# An antibody Fv against a bacterial cold-shock domain

We begin with an antibody Fv that lies across the strands and neighboring loops of a bacterial CSD (cold-shock domain) protein.

Starting design: VH: EVQLVQSGAEVKKPGSSVKVSCKASGGTSTYLLTSWVRQAPGQGLEWMGAIVPILGYINYAQKFQGRVTITADESTSTAYMELSSLRSEDTAVYYCARIVLGKRGTTYWGQGTLVTVSS VL: NFMLTQPHSVSESPGKTVTISCTRSSGNIGRKPVQWYQQRPGSAPTTVIYENNKRPSGVPDRFSGSIDSSSNSASLTISGLKTEDEADYYCQSSDRVSDDVVFGGGTKLTVL

Target: MPKGTIRRLMDRGFGFIKTEQEEDLFFHRNDIEGVEFNSLNEGQEVEFERGQGRDGRPAAVKVRLAQPEGE

Predicted structure:
């Protein structure tokens, strides 16, 4: 499962995930699973799949909070 | 890499409107956020609003709601800020500032546009 | 919304270190990134710190930024002060819910 870090959240339900690639990956609130958009914070680790937004541009889909490692 | 060039200085009468342009050049970016910030003489920076054209995103500062209109022309990579019902206290330098959403980088500022409102 | 409070002015001698504070009135300062801008008289602002502590290309490493969650504040630290550092400095953050941008009131740095 691809992993990344939430770099930016915007009030209209959009976000950007920092990945290993140079450009961050866009996501829409409708593509989040298991949590509400308003509960997300910048800096959180997420898992996702690469897909397309409604307009055909690259986007993250099935975005979920990553499981924290035990410590 | 990306340069912001604003339209020239303007002198306006009270009650009129002004429209300032901000053209981005030197780079290609999908998620360009452009903010408008003004600075009255001797004063600090005051945010007016922002636009991300590709997302249909527009956000206005409450103080300017109803007087400011922010638009963009994606084909020319140009954003616009229009302020209506001008008053003498709207005399300021108006800046555009850019953030590329989805890339690692800094905010870049335009050179500023002086708008003077006088009778 | 919230306010960002900065001292009105600070001064220090060349070669010394100055710290400019930026205190957030409500909401956790750590939830949204803080930027710092330098503005010399008659010029547009330029970025000296973004994303709390990162320097744009061309900004000397004597500029640093930090966040202190316990005081809900950010700090810009300038070491090895030079006369060219004399400028106004603004912190900036945003609201988590509305995305509204807020600037601090600005700090006039004098290098004596």

All structures and outcomes here are computed rather than measured, so read every effect on binding as a prediction. Numbering is sequential along each chain; antibody residues carry VH or VL, and unlabeled residues are the target's.

VH Leu101 rests on Arg8, Met10 and Phe16, while VH Tyr31 and VH Leu55 together cover Phe14, Phe16 and Phe26. VH Lys103 and VH Arg104 pair with Glu23 and Asp24, and VL Lys32 with Glu42.

## Around the rim

Trial 1 combines VH I54T, VH K103R and VL R96G. The old residues respectively touch Arg57, pair with Glu23, and hydrogen-bond to the Asn38 and Leu40 backbones. Predicted affinity is essentially unchanged, so we keep the start. The Arg57 and Glu23 contacts survive, and new hydrogen bonds to Arg57, Arg8 and Arg12 may offset those the glycine gives up.

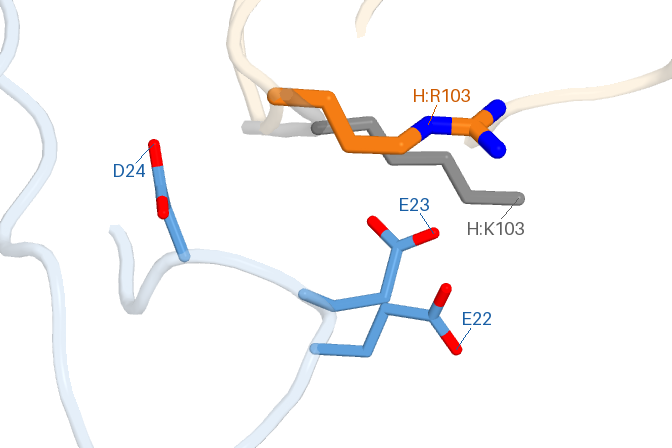
VH K103R near Glu23 and Asp24, with the old side chain gray, the new one orange and target residues blue. Only one of the repeated predictions is pictured each time, with dashes for its possible hydrogen bonds; a bond that most other predictions lack is treated as absent in the text.

Trial 2 makes VH I58L, VL R31Y and VL V97S, where isoleucine grazes Arg12, arginine hydrogen-bonds to Asn41, and valine brushes Asp11. Predicted affinity rises, and this becomes the running best. VH Leu58 bonds to Arg12 through its backbone, while the new VL residues only skim the target. That bond may help, but we cannot separate the edits.

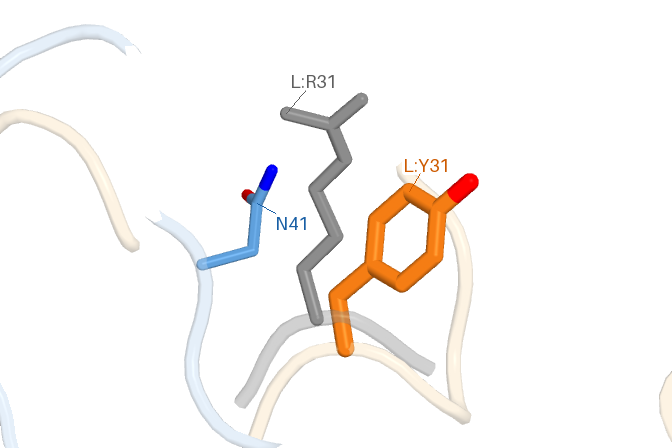
VL R31Y beside Asn41.

## CDR-H3 and the acidic loop

Trial 3 pairs VH G102N with VL K54Q. The glycine shares a backbone hydrogen bond with Asp24; the lysine has no stable contact. The design is predicted to bind more tightly, and both edits carry forward. VH Asn102 keeps the backbone bond, lies against Phe16 and Asp24, and hydrogen-bonds to Glu23. A small amide plausibly suits this boundary between aromatic and acidic surfaces.

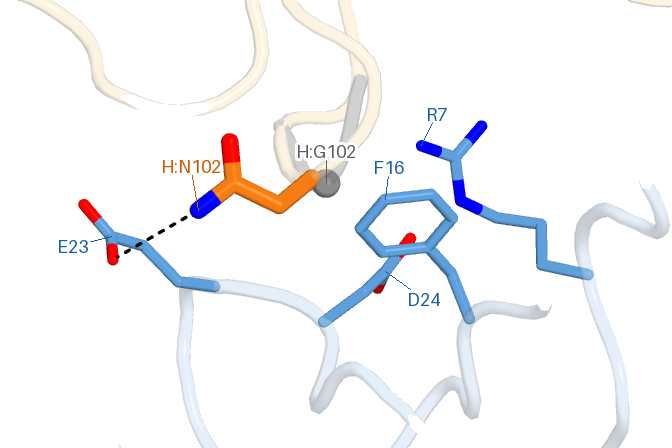
VH G102N among Phe16, Glu23 and Asp24.

In trial 4, VH N102G removes that amide, while VH G56D and VL D100P change residues without lasting contacts. Predicted affinity falls sharply. The glycine retains only its backbone bond, and VL Arg96 loses a bond to Asn41. The other edits may add to the cost by reshaping their loops.

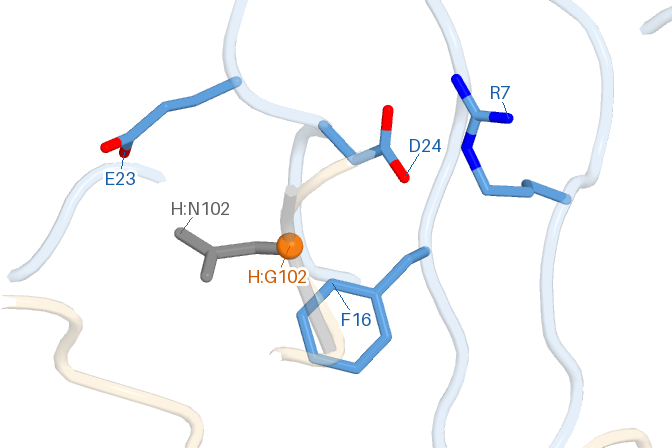
VH N102G with Arg7, Phe16, Glu23 and Asp24.

## The hydrophobic face and its borders

Trial 5 brings VH Y57P, VH L58Y and VL S97R. The original tyrosine lies on Met10 and Arg12, the leucine bonds to Arg12, and the serine grazes Asp11. The result is far inferior by the score. VH Tyr58 takes over the packing, but VH Leu55 leaves Phe26 and VH Lys103 leaves Glu23, suggesting that a reshaped CDR-H2 disturbs the wider fit.

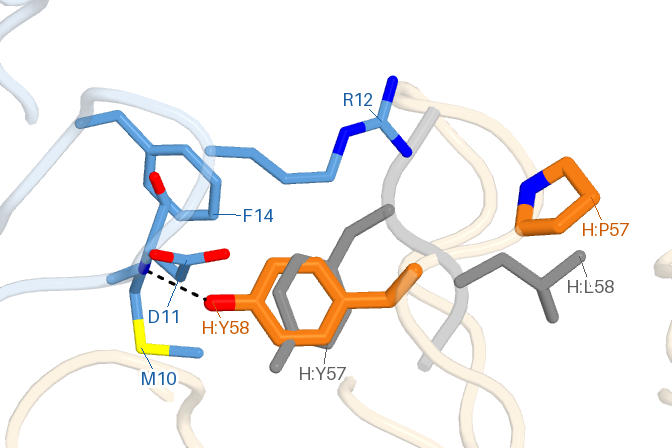
VH Y57P and VH L58Y by Met10, Arg12 and Phe14.

Trial 6 applies VH L101W and VH K103T to the leucine on Arg8, Met10 and Phe16 and the lysine paired with Glu23. This is predicted to be severely damaging. The antibody cannot be placed reliably, so crowding by tryptophan is only a guess.

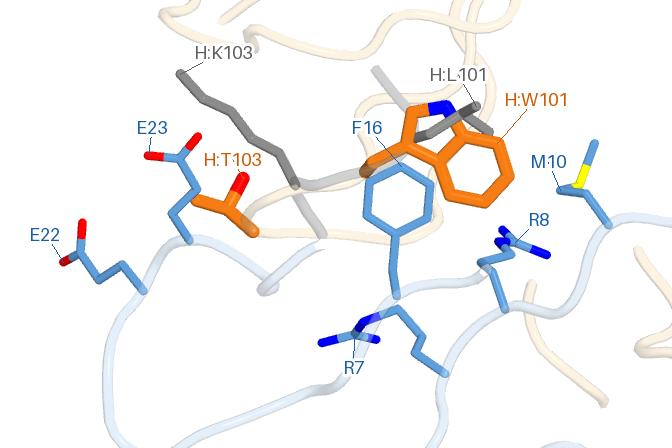
VH L101W and VH K103T with Arg8, Met10, Phe16 and Glu23.

Trial 7 changes the same leucine through VH L101H, adding VH Y57F at the Met10 and Arg12 contact and VL Y31F at the fringe of Glu42. Predicted affinity falls steeply. With the pose uncertain, contacts offer no explanation, though polar histidine may cover this greasy patch poorly.

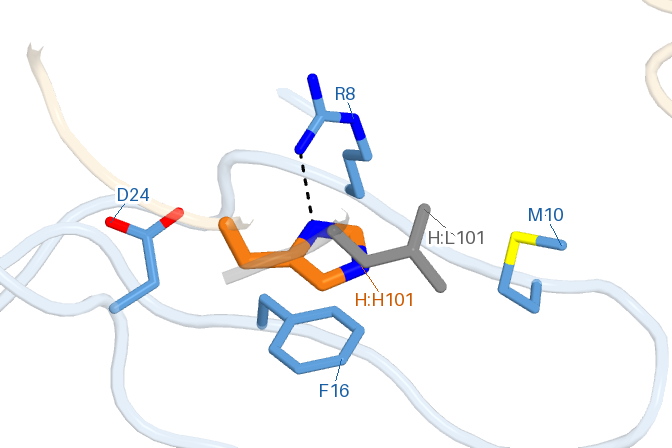
VH L101H near Arg8, Met10 and Phe16.

Trial 8 joins VH Y31F, on Phe16 and Phe26, with VL D99R, whose aspartate touches Met10 and bonds to the Asp11 backbone. The pair is computed to be strongly unfavorable. The aromatic packing persists, but arginine merely leans on Asp11, and VH Lys103 loses its salt bridge. The aspartate's fit may outweigh its repulsion from Asp11.

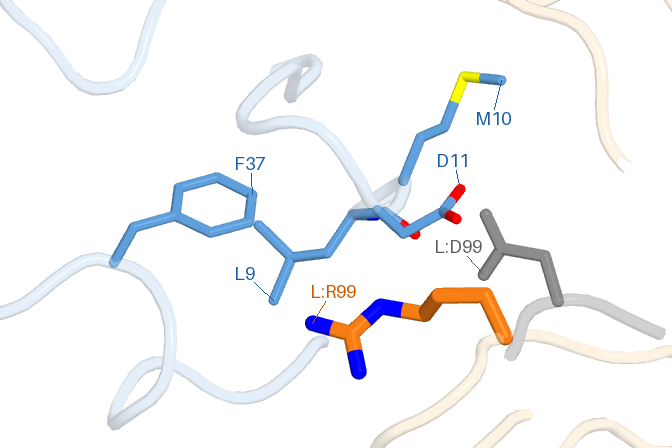
VL D99R beside Met10 and Asp11.

Trial 9 tries VH N59D, at a glancing contact with Arg12, and VH K103A, at the Glu23 salt bridge. Binding is predicted to be weaker. Aspartate gains nothing at Arg12, alanine cannot reach Glu23, and VH Asn102 also lets go of Glu23. Releasing that glutamate is the likely cost.

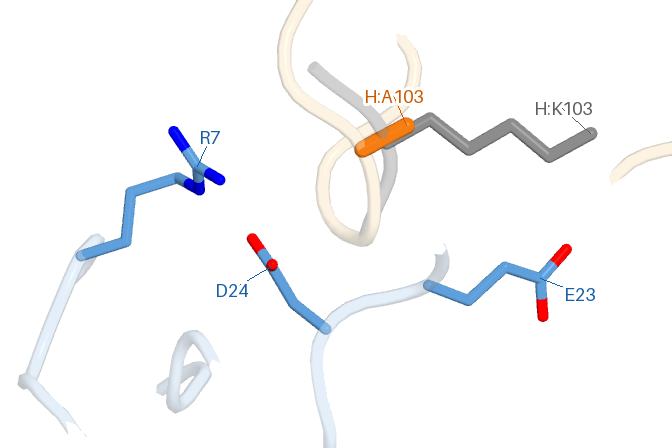
VH K103A with Arg7, Glu23 and Asp24.

Trial 10 combines VH Y57V, VH L101H and VH K103R, changing residues that cover Met10, Arg12, Arg8 and Phe16 and pair with Glu23. By the score, it is far inferior. No dependable pose emerges, although replacing the central leucine is again a suspect.

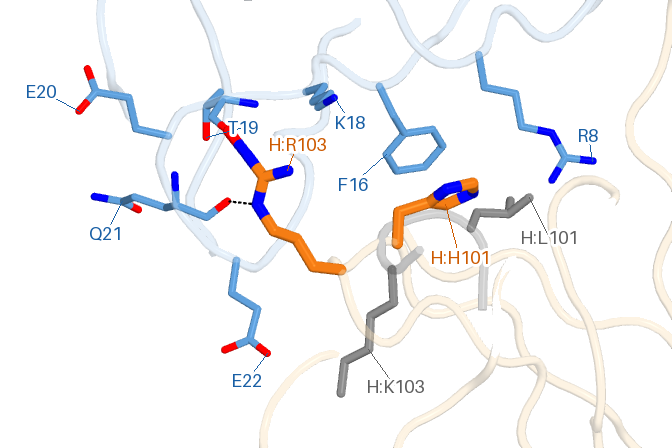
VH L101H and VH K103R with Arg8, Phe16, Lys18 and Glu22.

Trial 11 makes VH L101T and VH N102F, replacing that leucine and the asparagine on Phe16, Glu23 and Asp24. The pair is predicted to be tolerated, with no clear gain, so the running best stands. Threonine hydrogen-bonds to Arg8, while phenylalanine takes over Arg8, Met10 and Phe16. Apparently a neighbor can supply the hydrophobic cover.

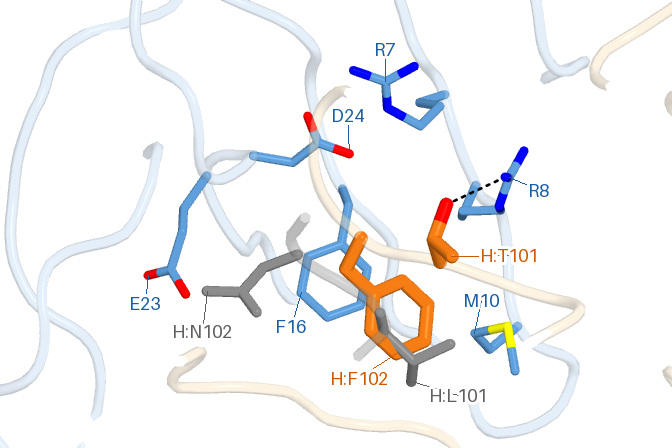
VH L101T and VH N102F among Arg8, Met10, Phe16 and Asp24.

## From Arg57 across to Glu42

Trial 12 pairs VH I54V, against Arg57, with VH N102K, at the asparagine spanning Phe16 and the acidic loop. The design is predicted to bind much more weakly. Valine still meets Arg57, but lysine touches only Glu22, and the Asp24 backbone bond disappears. Fit seems to matter more here than complementary charge.

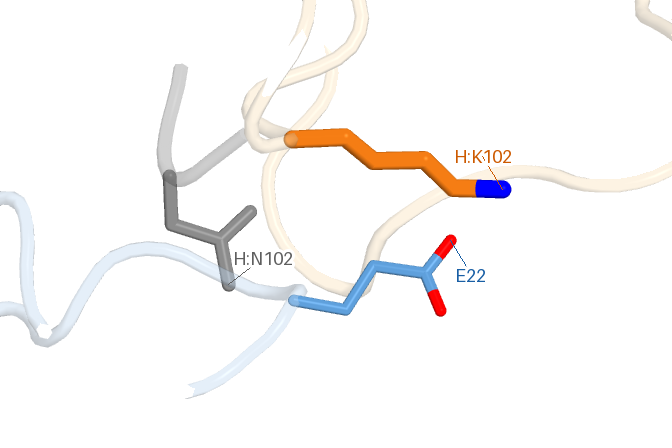
VH N102K near Glu22, with the old binder overlaid on the new pose.

Trial 13 introduces VH L32I, VH L33Y and VH I54T. Neither leucine has a persistent contact; the isoleucine rests on Arg57. Predicted affinity rises, and all three edits join the running best. VH Thr54 stays on Arg57, VH Tyr33 brushes Met10, and VH Ile32 remains unengaged. These contacts do not explain the gain; better loop support is one possibility.

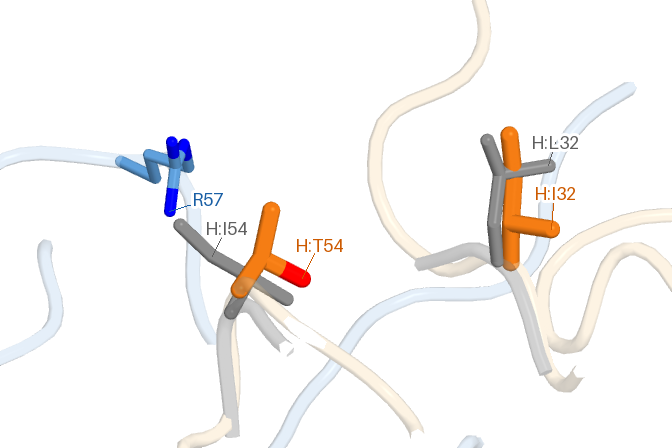
VH I54T and VH L32I with Arg57.

Trial 14 makes VH V52S, VH N102R and VL R96N. Beforehand, valine grazes Met10, asparagine holds Phe16 and the acidic loop, and arginine bonds to Leu40 and Asn41. The combination is computed to be highly unfavorable. Its pose is unresolved, but a long cation at VH 102 may again fit badly.

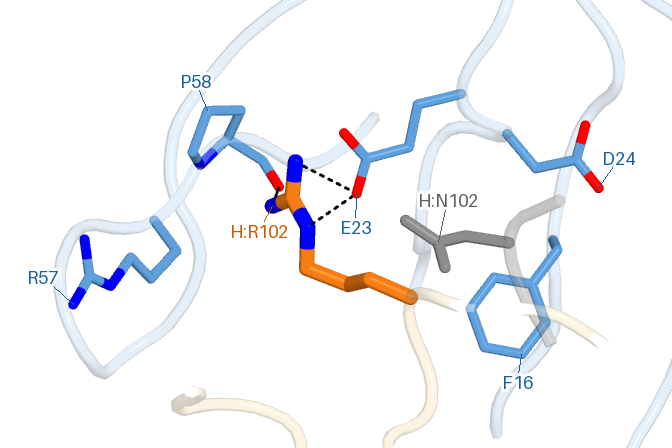
VH N102R with Phe16, Glu23, Asp24 and Arg57.

In trial 15, VH Y57V replaces the ring on Met10 and Arg12, and VL S98R replaces a serine skimming Asp11. Predicted affinity falls. Valine keeps those partners and adds Phe14, while arginine hardly engages Asp11. The cause may lie elsewhere: VL Arg96 loses its Leu40 bond, and VH Arg104 approaches the like-charged Arg7.

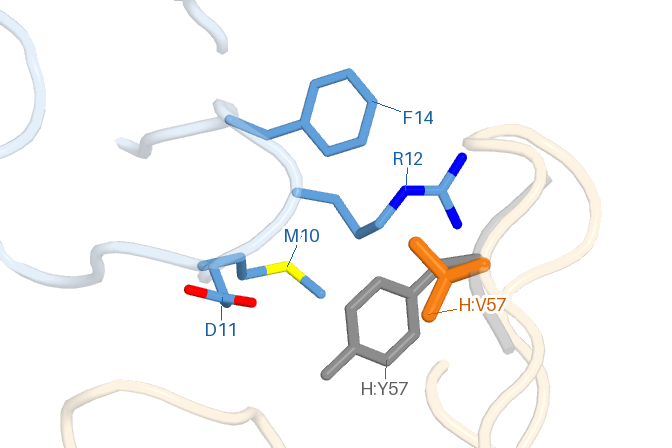
VH Y57V by Met10, Arg12 and Phe14.

Trial 16 combines VH N102G, removing the amide by Phe16 and Glu23, with VL K32R, whose lysine pairs with Glu42 and bonds to the Leu9 backbone. It is inferior by the score. Glycine keeps only the Asp24 backbone bond, and arginine scarcely reaches either of the lysine's partners. Both losses probably contribute.

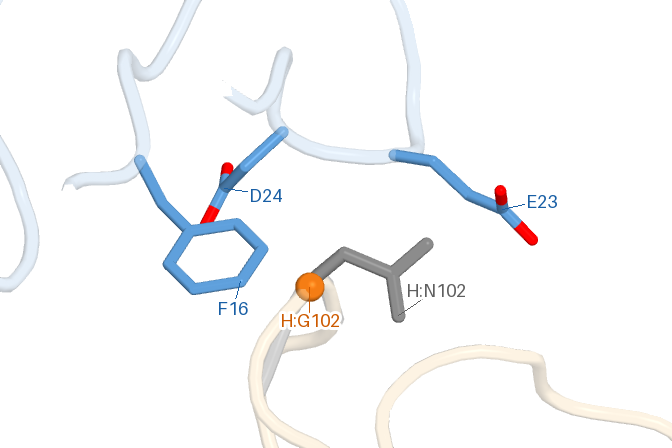
VH N102G beside Phe16, Glu23 and Asp24.

## The whole interface

The overall best comes from trial 13 and is predicted to bind far more tightly than the start, with a confidently modeled interface. It carries L32I, L33Y, I54T, I58L and G102N in VH, and R31Y, K54Q and V97S in VL.

Final design: VH: EVQLVQSGAEVKKPGSSVKVSCKASGGTSTYIYTSWVRQAPGQGLEWMGAIVPTLGYLNYAQKFQGRVTITADESTSTAYMELSSLRSEDTAVYYCARIVLNKRGTTYWGQGTLVTVSS VL: NFMLTQPHSVSESPGKTVTISCTRSSGNIGYKPVQWYQQRPGSAPTTVIYENNQRPSGVPDRFSGSIDSSSNSASLTISGLKTEDEADYYCQSSDRSSDDVVFGGGTKLTVL

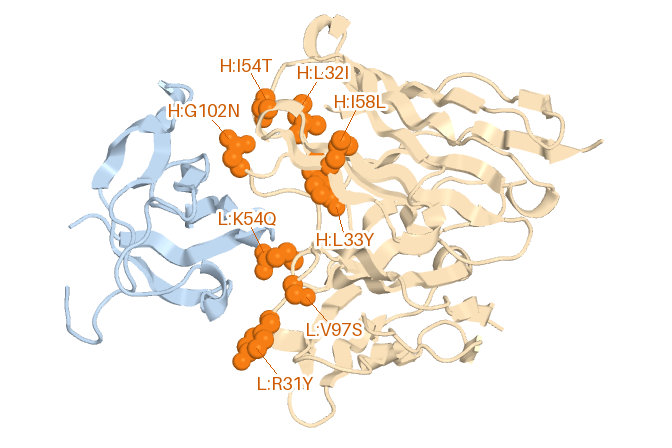
The final complex, with the target pale blue, the binder pale orange and side chains that differ from the start as orange spheres.

So what does this target want? Remembering that edits always came in groups, we see the predictions favor hydrophobic cover over Met10 and the exposed phenylalanines: leucines at VH 101 and 55, and tyrosines at VH 31 and 57. At the acidic loop, they favor a small amide at VH 102 and a long basic side chain at VH 103. Around the rim, they favor the polar bonds of VL Lys32, VL Glu51, VL Arg96 and VL Asp99.

They argue against replacing VH Leu101 without substitute cover, against glycine or a long cation at VH 102, and against proline at VH 57. They also discourage adding a positive charge simply because an acid is nearby, especially at the expense of existing packing and hydrogen bonds.